The binder covers a mostly helical surface of small ribosomal subunit protein bS20 from Chloroflexota, where hydrophobic side chains lie among charged and polar ones. Every statement about binding here, like every structure, comes from computation and not from experiment.

Target sequence: MRKEGSLPKTKSVHGAARSAEKKRMRNRSVRSAIKTYITKTDNLIGAKEWGLAQETALATVSRIDRAVSKGIIHRNKAARLKSQLMKKLNQALPERSGG

Starting nanobody: QVQLVESGGGLVQAGGSLRLSCAASGFTFSDNSMYWYRQAPGKEREWVAAISSDGSITRYADSVKGRFTISRDNAKNTVYLQMNSLKPEDTAVYYCNVLVFDSRGSLTRYWGQGTQVTVSA

Modelled complex:
């Protein structure tokens, strides 16, 4: 029984369109939130708020990882975003000896 | 509803050790970074340590590096703070907390009630 001979071959076009629209809006919101938190981390680094910057960076990393698992962000983009964020944080922290 | 319950505080002599626990509920623990803060009498609450959702990244305040270790057990929804080589300056109420992303892109912070750690000379 590979096919249901009497069942519709396609789901409702209106249901599929609404589902796709909801997914697109959710995905845009998630990507926007991630960008916002990267910016917040950058601002905290610039303000020399080292504890809050590290805290916000890890929260952002966790959200990026969640977005990958949901298929919202490709893993290659996620790896680049996380690497850039953590590099920026590490380079700014006072314990860097190159100071 | 988010709930965080700390335990494991107490009185200890300088040089001693304590392990704090924070039991979490009301959110997807394995999706969220967890944090420890502390507040000494008359001082502002300060960040102590952070751990990423899968535990792969940990960060510490300079004042506790090398002495404190943050860890988590996602199967038990619990975050820990192992505190070694304790000093009187570590005397504080210790709080765990979580930053949870909402659908608007805001972080909302939730706090536990705290557990007192007292380090005598």
């Amino acid at each position: 029984m590979r096919k249901e001979g009497s069942l519709p071959k396609t789901k409702s076009v209106h249901g599929a369109a609404r589902s796709a629209e909801k997914k697109r809006m959710r995905n845009r919101s998630v990507r926007s939130a991630i960008k916002t938190y990267i910016t917040k981390t950058d601002n905290l680094i610039g303000a020399k708020e080292w504890g809050l910057a590290q805290e916000t960076a890890l929260a952002t990393v966790s959200r990026i990882d969640r977005a990958v698992s949901k298929g919202i962000i490709h893993r290659n983009k996620a790896a680049r975003l996380k690497s850039q964020l953590m590099k920026k944080l590490n380079q700014a922290l006072p314990e860097r000896s190159g100071g | 509803q988010v709930q965080l319950v700390e335990s494991g505080g107490g009185l200890v002599q300088a040089g001693g050790s304590l392990r704090l626990s924070c039991a979490a509920s009301g959110f997807t623990f394995s999706d969220n970074s967890m944090y420890w803060y502390r507040q000494a009498p008359g001082k502002e609450r300060e960040w102590v340590a952070a751990i990423s959702s899968d535990g792969s990244i940990t960060r510490y305040a300079d004042s506790v590096k090398g002495r404190f270790t943050i860890s988590r057990d996602n199967a038990k929804n619990t975050v820990y703070l192992q505190m070694n080589s304790l000093k009187p300056e570590d005397t504080a109420v210790y709080y765990c907390n979580v930053l949870v992303f909402d659908s608007r892109g805001s972080l909302t912070r939730y706090w536990g009630q705290g557990t007192q750690v007292t380090v005598s000379a």

Residues are numbered sequentially along each chain, without an antibody numbering scheme. At the start, the binder's CDR1 and CDR2 loops lie along the target stretch from Q54 to R66, while CDR3 reaches target Y37, E55 and R63. Mutations are always in the binder, and each mutant is compared with the baseline, the best design so far.

## Mutant 1: CDR2 and CDR3

What happens with R59Q and S106T?

Result: Computed binding goes down sharply. Binder R59 normally rests against target Q54 and L58 and hydrogen-bonds to N90, while binder S106 only grazes target Y37. The shorter glutamine may lack arginine's reach, but the mutant has no reliable pose in which to check.

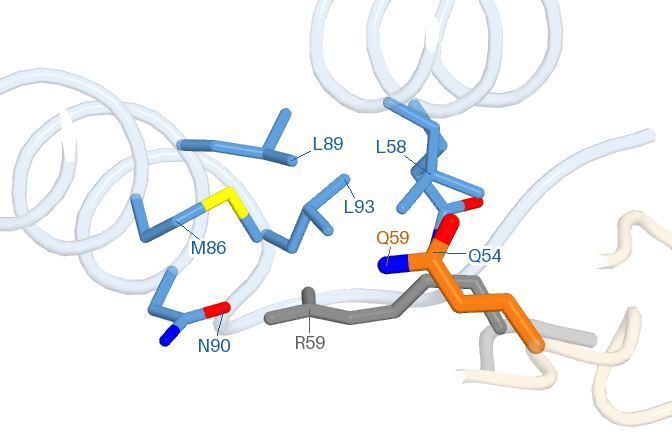
R59Q beside target Q54, L58 and N90, with the old side chain gray, the new one orange and target residues blue. Only one of the repeated predictions is pictured each time, with dashes for its possible hydrogen bonds; the text follows the consensus of the predictions, so the two can differ.

## Mutant 2: CDR1 and CDR3

How does the binder fare with S33A and F101K?

Result: Computed binding goes far down, and the binder's placement becomes uncertain. In the baseline, S33 touches target L58, and F101 lies against target Y37 and R63. Alanine removes a hydroxyl, while lysine trades a ring for a positive charge that R63 could repel.

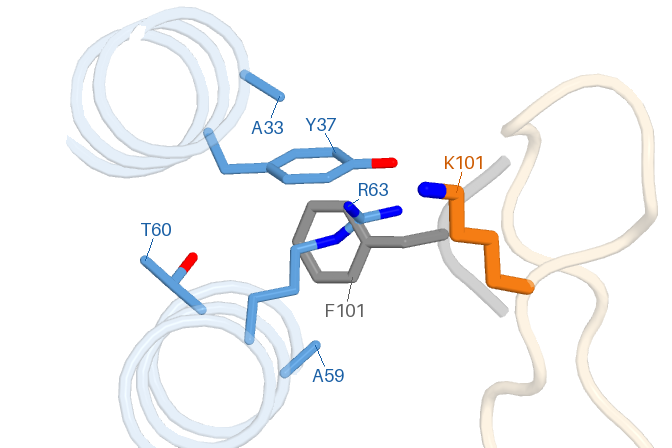
F101K with target Y37 and R63.

## Mutant 3: Two aromatic rings

What do D31Y and I51F do?

Result: Computed binding goes down. Binder Y31 still touches target R66 but cannot form aspartate's salt bridge. Binder I51 brushed target L58, and F51 finds no lasting contact. Nearby contacts shift too, including the loss of binder S53's backbone hydrogen bond to target S62.

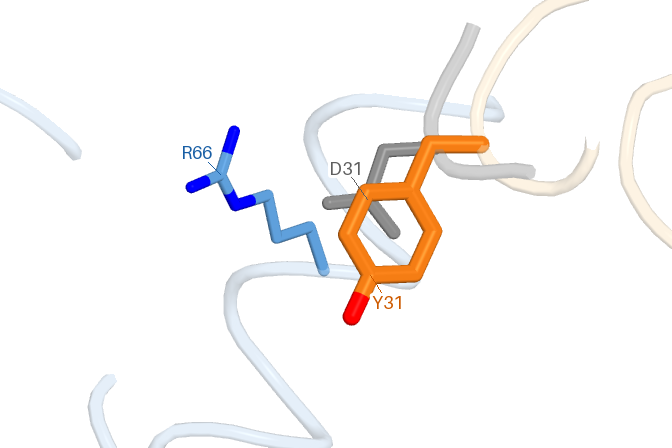
D31Y with target R66.

## Mutant 4: CDR1 and CDR2

What follows from Y35E with R59Q?

Result: Computed binding goes down steeply, with no dependable pose. Binder Y35 lay against target E55 and hydrogen-bonded to the backbone of E55 and A59, so a glutamate here could bring two negative charges together. R59Q also puts the bond to target N90 at risk.

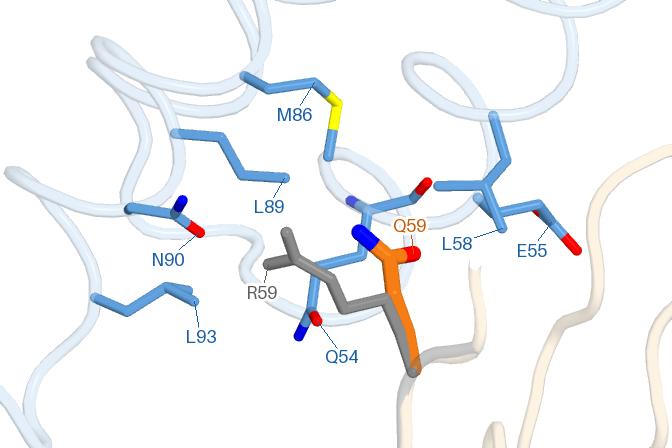
R59Q, laid onto the earlier design's pose, with target Q54, L58 and N90.

## Mutant 5: Larger side chains

How do S33L and G105F affect the design?

Result: Computed binding goes down by a wide margin. Binder S33 sits against target L58, and binder G105 just brushes target A33 and Y37. Leucine or phenylalanine may fit poorly, though the modelled complex is too uncertain to show a clash.

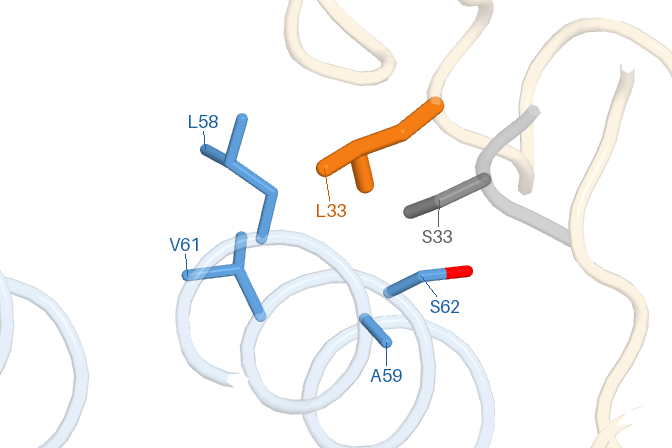
S33L with target L58, A59, V61 and S62.

## Mutant 6: Two polar replacements

What is the effect of S33N and I57S?

Result: Computed binding goes down, and no clear pose emerges. Both original residues touch target L58, and binder I57 also covers target V61. Serine would cover less of this hydrophobic patch, while asparagine needs more room at position 33.

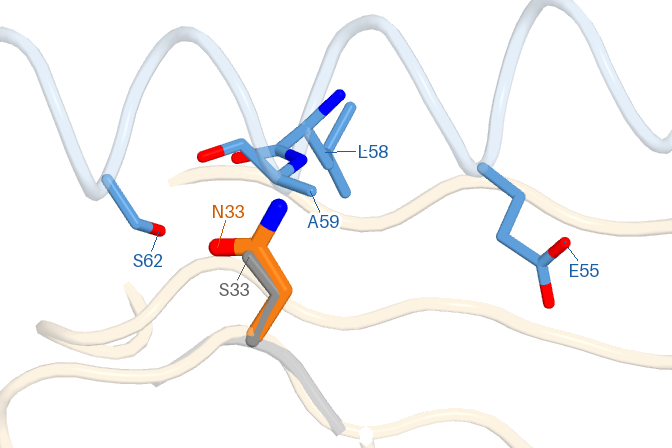
S33N, laid onto the earlier design's pose, with target E55, L58, A59 and S62.

## Mutant 7: Neighbors in CDR3

What happens with R104I and G105I?

Result: Computed binding goes up, and this mutant becomes the baseline. Binder R104 had no stable contact, whereas I104 settles against target S29 and V30. Where G105 made only glancing contact, I105 rests on target A33 and hydrogen-bonds through its backbone to target Y37, although binder L107 loses its own bond to that tyrosine. Burying more nonpolar surface probably explains the gain, which belongs to the pair.

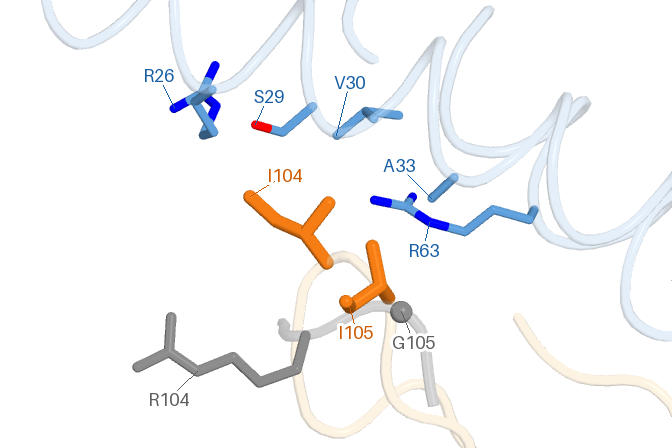
R104I and G105I, with the old binder laid onto the new pose, beside target S29, V30 and A33.

## Mutant 8: CDR1 and CDR3

What do S33T and F101M do?

Result: Computed binding goes down. Binder T33 stays against target L58 and hydrogen-bonds to its backbone, where S33 had a backbone bond to target S62. Binder M101 merely skims target V30, giving up phenylalanine's contacts with target Y37 and R63. Binder I104 also leaves S29 and V30, suggesting that the ring helps position the loop.

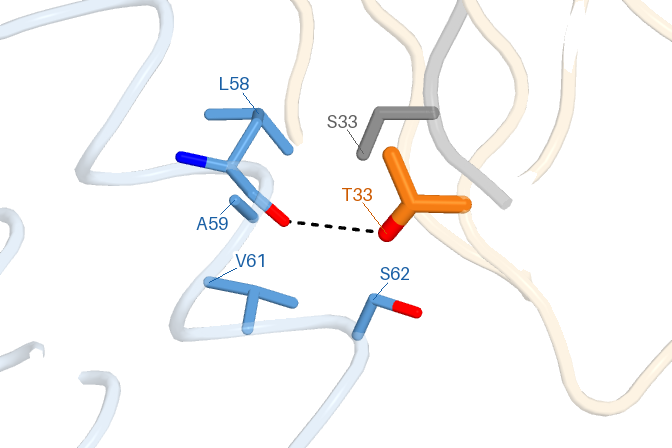
S33T with target L58, A59, V61 and S62.

## Mutant 9: Hydrophobic exchanges

How does the binder respond to I57W and F101I?

Result: Computed binding goes down heavily, leaving no trustworthy pose. Baseline I57 fits against target L58, V61 and M86, where tryptophan may be too large. Isoleucine at binder position 101 lacks the flat ring that lay against target Y37 and R63.

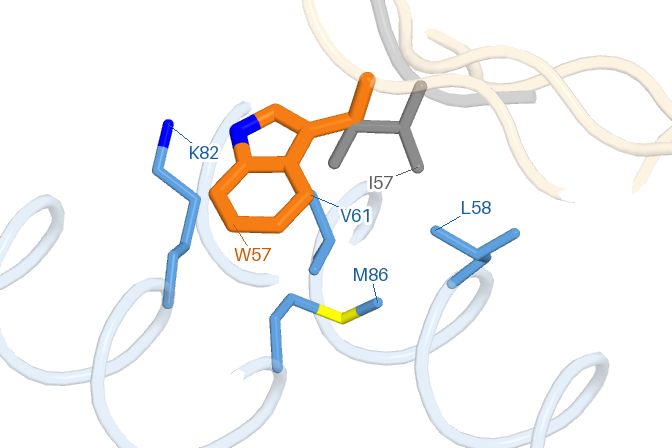
I57W with target L58, V61, K82 and M86.

## Mutant 10: Within CDR2

What comes of A50L with I57S?

Result: Computed binding goes far down, and the binder cannot be placed reliably. Binder A50 lightly touches target L58, and leucine may crowd that spot. Serine again removes most of the side chain with which I57 covers target L58, V61 and M86.

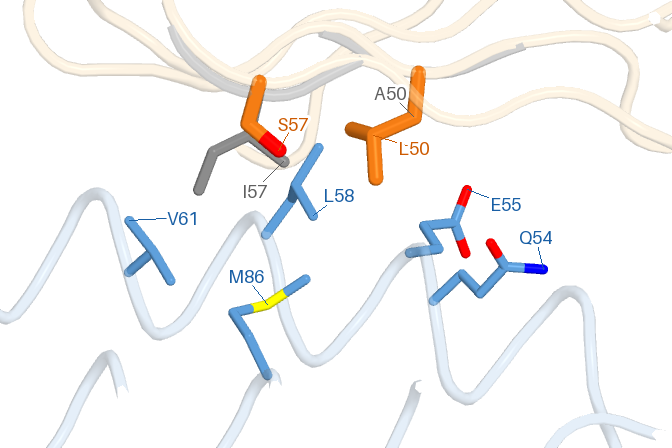
I57S and A50L, laid onto the earlier design's pose, with target L58, V61 and M86.

## Mutant 11: The base of CDR3

What happens with N97G and R109N?

Result: Computed binding goes down. Binder N97 grazed target E55 and binder R109 formed a salt bridge with it, but neither replacement keeps a steady contact. Losing that charge pair is a likely cause, though binder S33's backbone bond to target S62 also disappears.

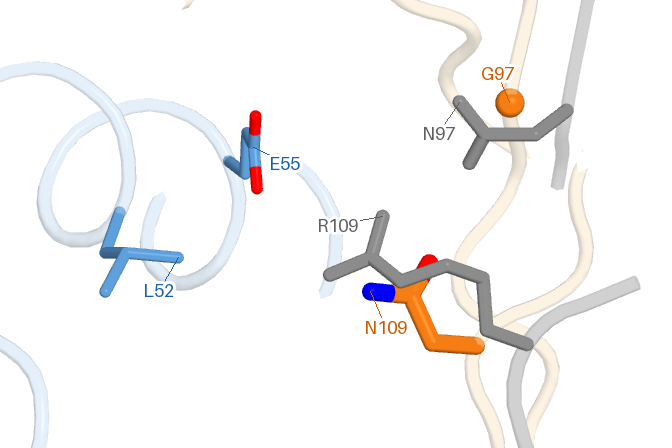
R109N and N97G with target L52 and E55.

## Mutant 12: CDR1 and CDR2

What is the effect of Y35I and S52N?

Result: Computed binding goes up, so both mutations join the baseline. Binder I35 still presses against target E55, without tyrosine's hydrogen bonds to the backbone of E55 and A59. Binder N52 brushes target L58 as serine did. Binder L107 regains its backbone bond to target Y37, while binder S33 loses its bond to target S62. These contacts do not clearly explain the gain, but they show that the tyrosine's bonds are dispensable in this pairing.

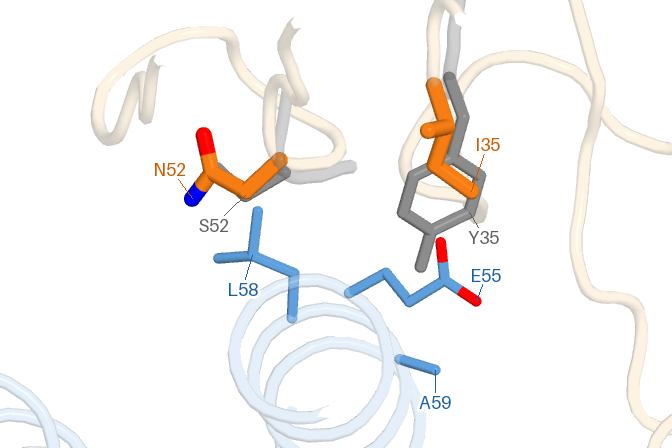
Y35I and S52N with target E55, L58 and A59.

## Mutant 13: Neighbors in CDR1

How do D31I and N32S fare?

Result: Computed binding goes down sharply. Binder I31 touches target R66 as D31 did and adds a backbone hydrogen bond to target S62, which binder position 32 skims both before and after. Binder I104 even gains a backbone bond to target R63. The contacts leave the drop unexplained, although removing a negative charge near R66 may contribute.

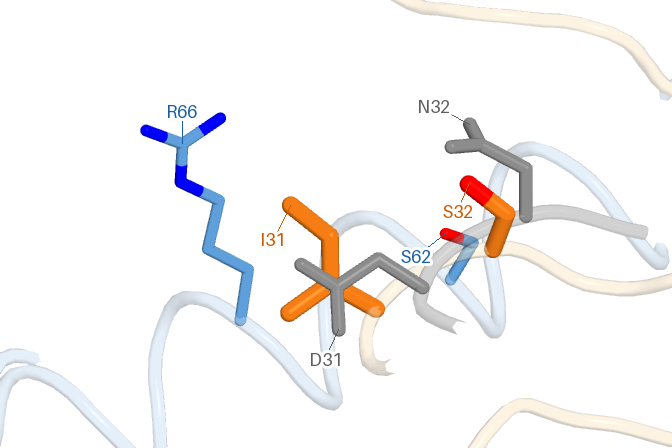
D31I and N32S with target S62 and R66.

## Mutant 14: CDR1 and CDR3

What do S33N and I105G do?

Result: Computed binding goes down steeply, and the pose is unresolved. Asparagine again enlarges the binder residue facing target L58. Glycine removes the side chain that rested on target A33 and may loosen the backbone that bonded to target Y37.

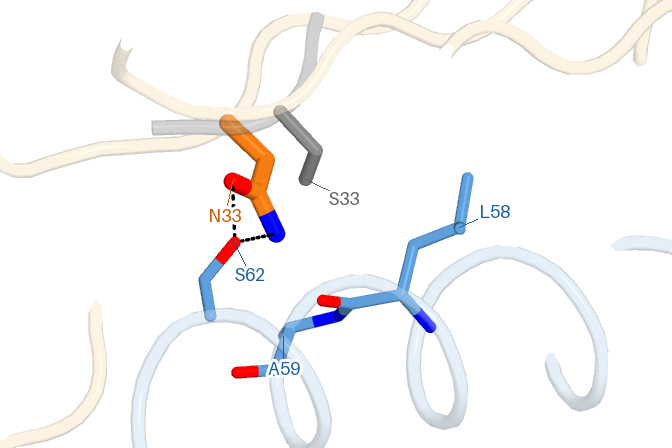
S33N with target L58, A59 and S62.

## Mutant 15: Within CDR3

What follows from L107N and R109P?

Result: Computed binding goes far down, without a credible pose. Binder L107 held target Y37 through side-chain contact and a backbone hydrogen bond, and polar asparagine probably suits that ring less well. Proline cannot replace binder R109's salt bridge to target E55 and may distort the loop.

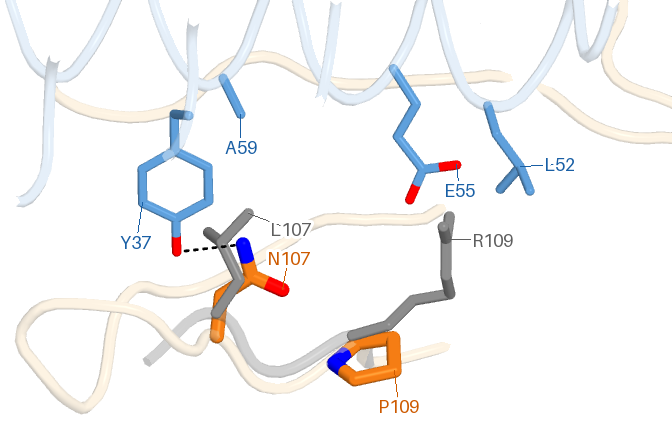
L107N and R109P with target Y37, L52, E55 and A59.

## Mutant 16: CDR2 and CDR3

How does the design change with D54N and S106R?

Result: Computed binding goes up, and both mutations are kept. Binder D54 had no steady contact, and N54 only grazes target D65. Binder position 106 brushes target Y37 as either serine or arginine. With so little change in contacts, one possible reason is that neutral asparagine eases repulsion from D65, though neither mutation is tested alone.

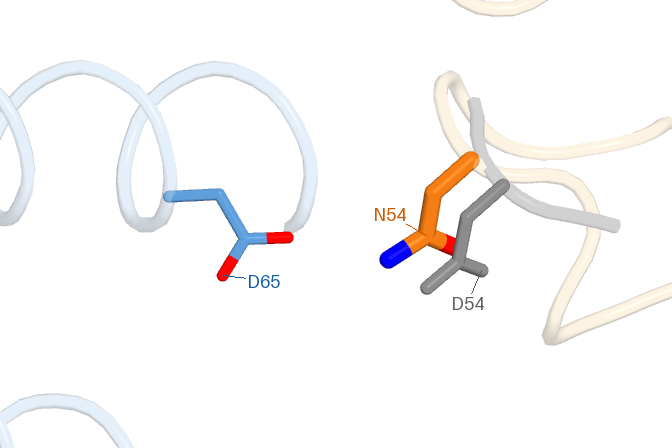
D54N with target D65.

## Mutant 17: Two tyrosines

What happens with S53Y and L107Y?

Result: Computed binding goes down. Binder S53 hydrogen-bonded to target S62 through both backbone and side chain, whereas Y53 lies against S62 and D65 and bonds to D65. Binder Y107 gives up leucine's hold on target Y37 and just reaches target K40. New contacts elsewhere, including binder D31's backbone bond to target R66, apparently do not make up for these losses.

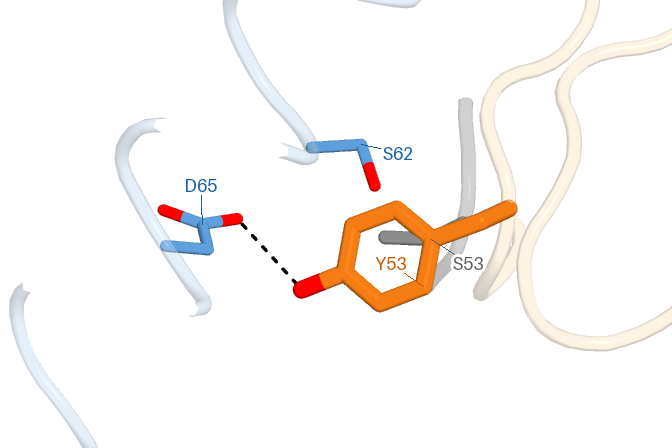
S53Y with target S62 and D65.

## What the target wants

The best design is mutant 16, carrying Y35I, S52N, D54N, R104I, G105I and S106R. Its computed binding goes far up from the start, and its interface is predicted with confidence.

Final sequence: QVQLVESGGGLVQAGGSLRLSCAASGFTFSDNSMIWYRQAPGKEREWVAAINSNGSITRYADSVKGRFTISRDNAKNTVYLQMNSLKPEDTAVYYCNVLVFDSIIRLTRYWGQGTQVTVSA

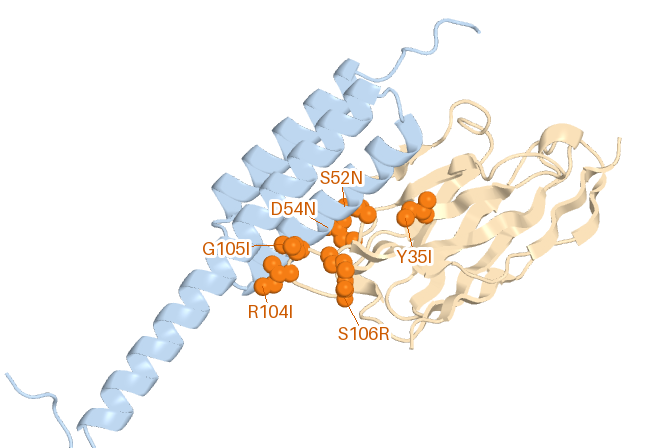
The final complex, with the target pale blue, the binder pale orange and side chains that differ from the start as orange spheres.

Because mutations come in pairs, preferences at single positions remain inferences. The predictions favor hydrophobic cover at two sites: binder I57 on target L58, V61 and M86, and binder I104 and I105 on target S29, V30 and A33. Around target Y37, they favor an aromatic ring at binder 101 and leucine at 107.

Target E55 is best met by a positive charge at binder 109 and a nonpolar side chain at 35, alongside the hydrogen bond from the binder's own framework Y37. The predictions also favor small serines at binder 33 and 53 for bonding to target S62, a long arginine at 59 to reach target N90, aspartate at 31 beside target R66 and, tentatively, a neutral residue at 54 near target D65.

The changes they disfavor are replacing binder S33 or F101, putting serine or tryptophan at 57, removing the charge at 31 or 109, and placing an acid against target E55.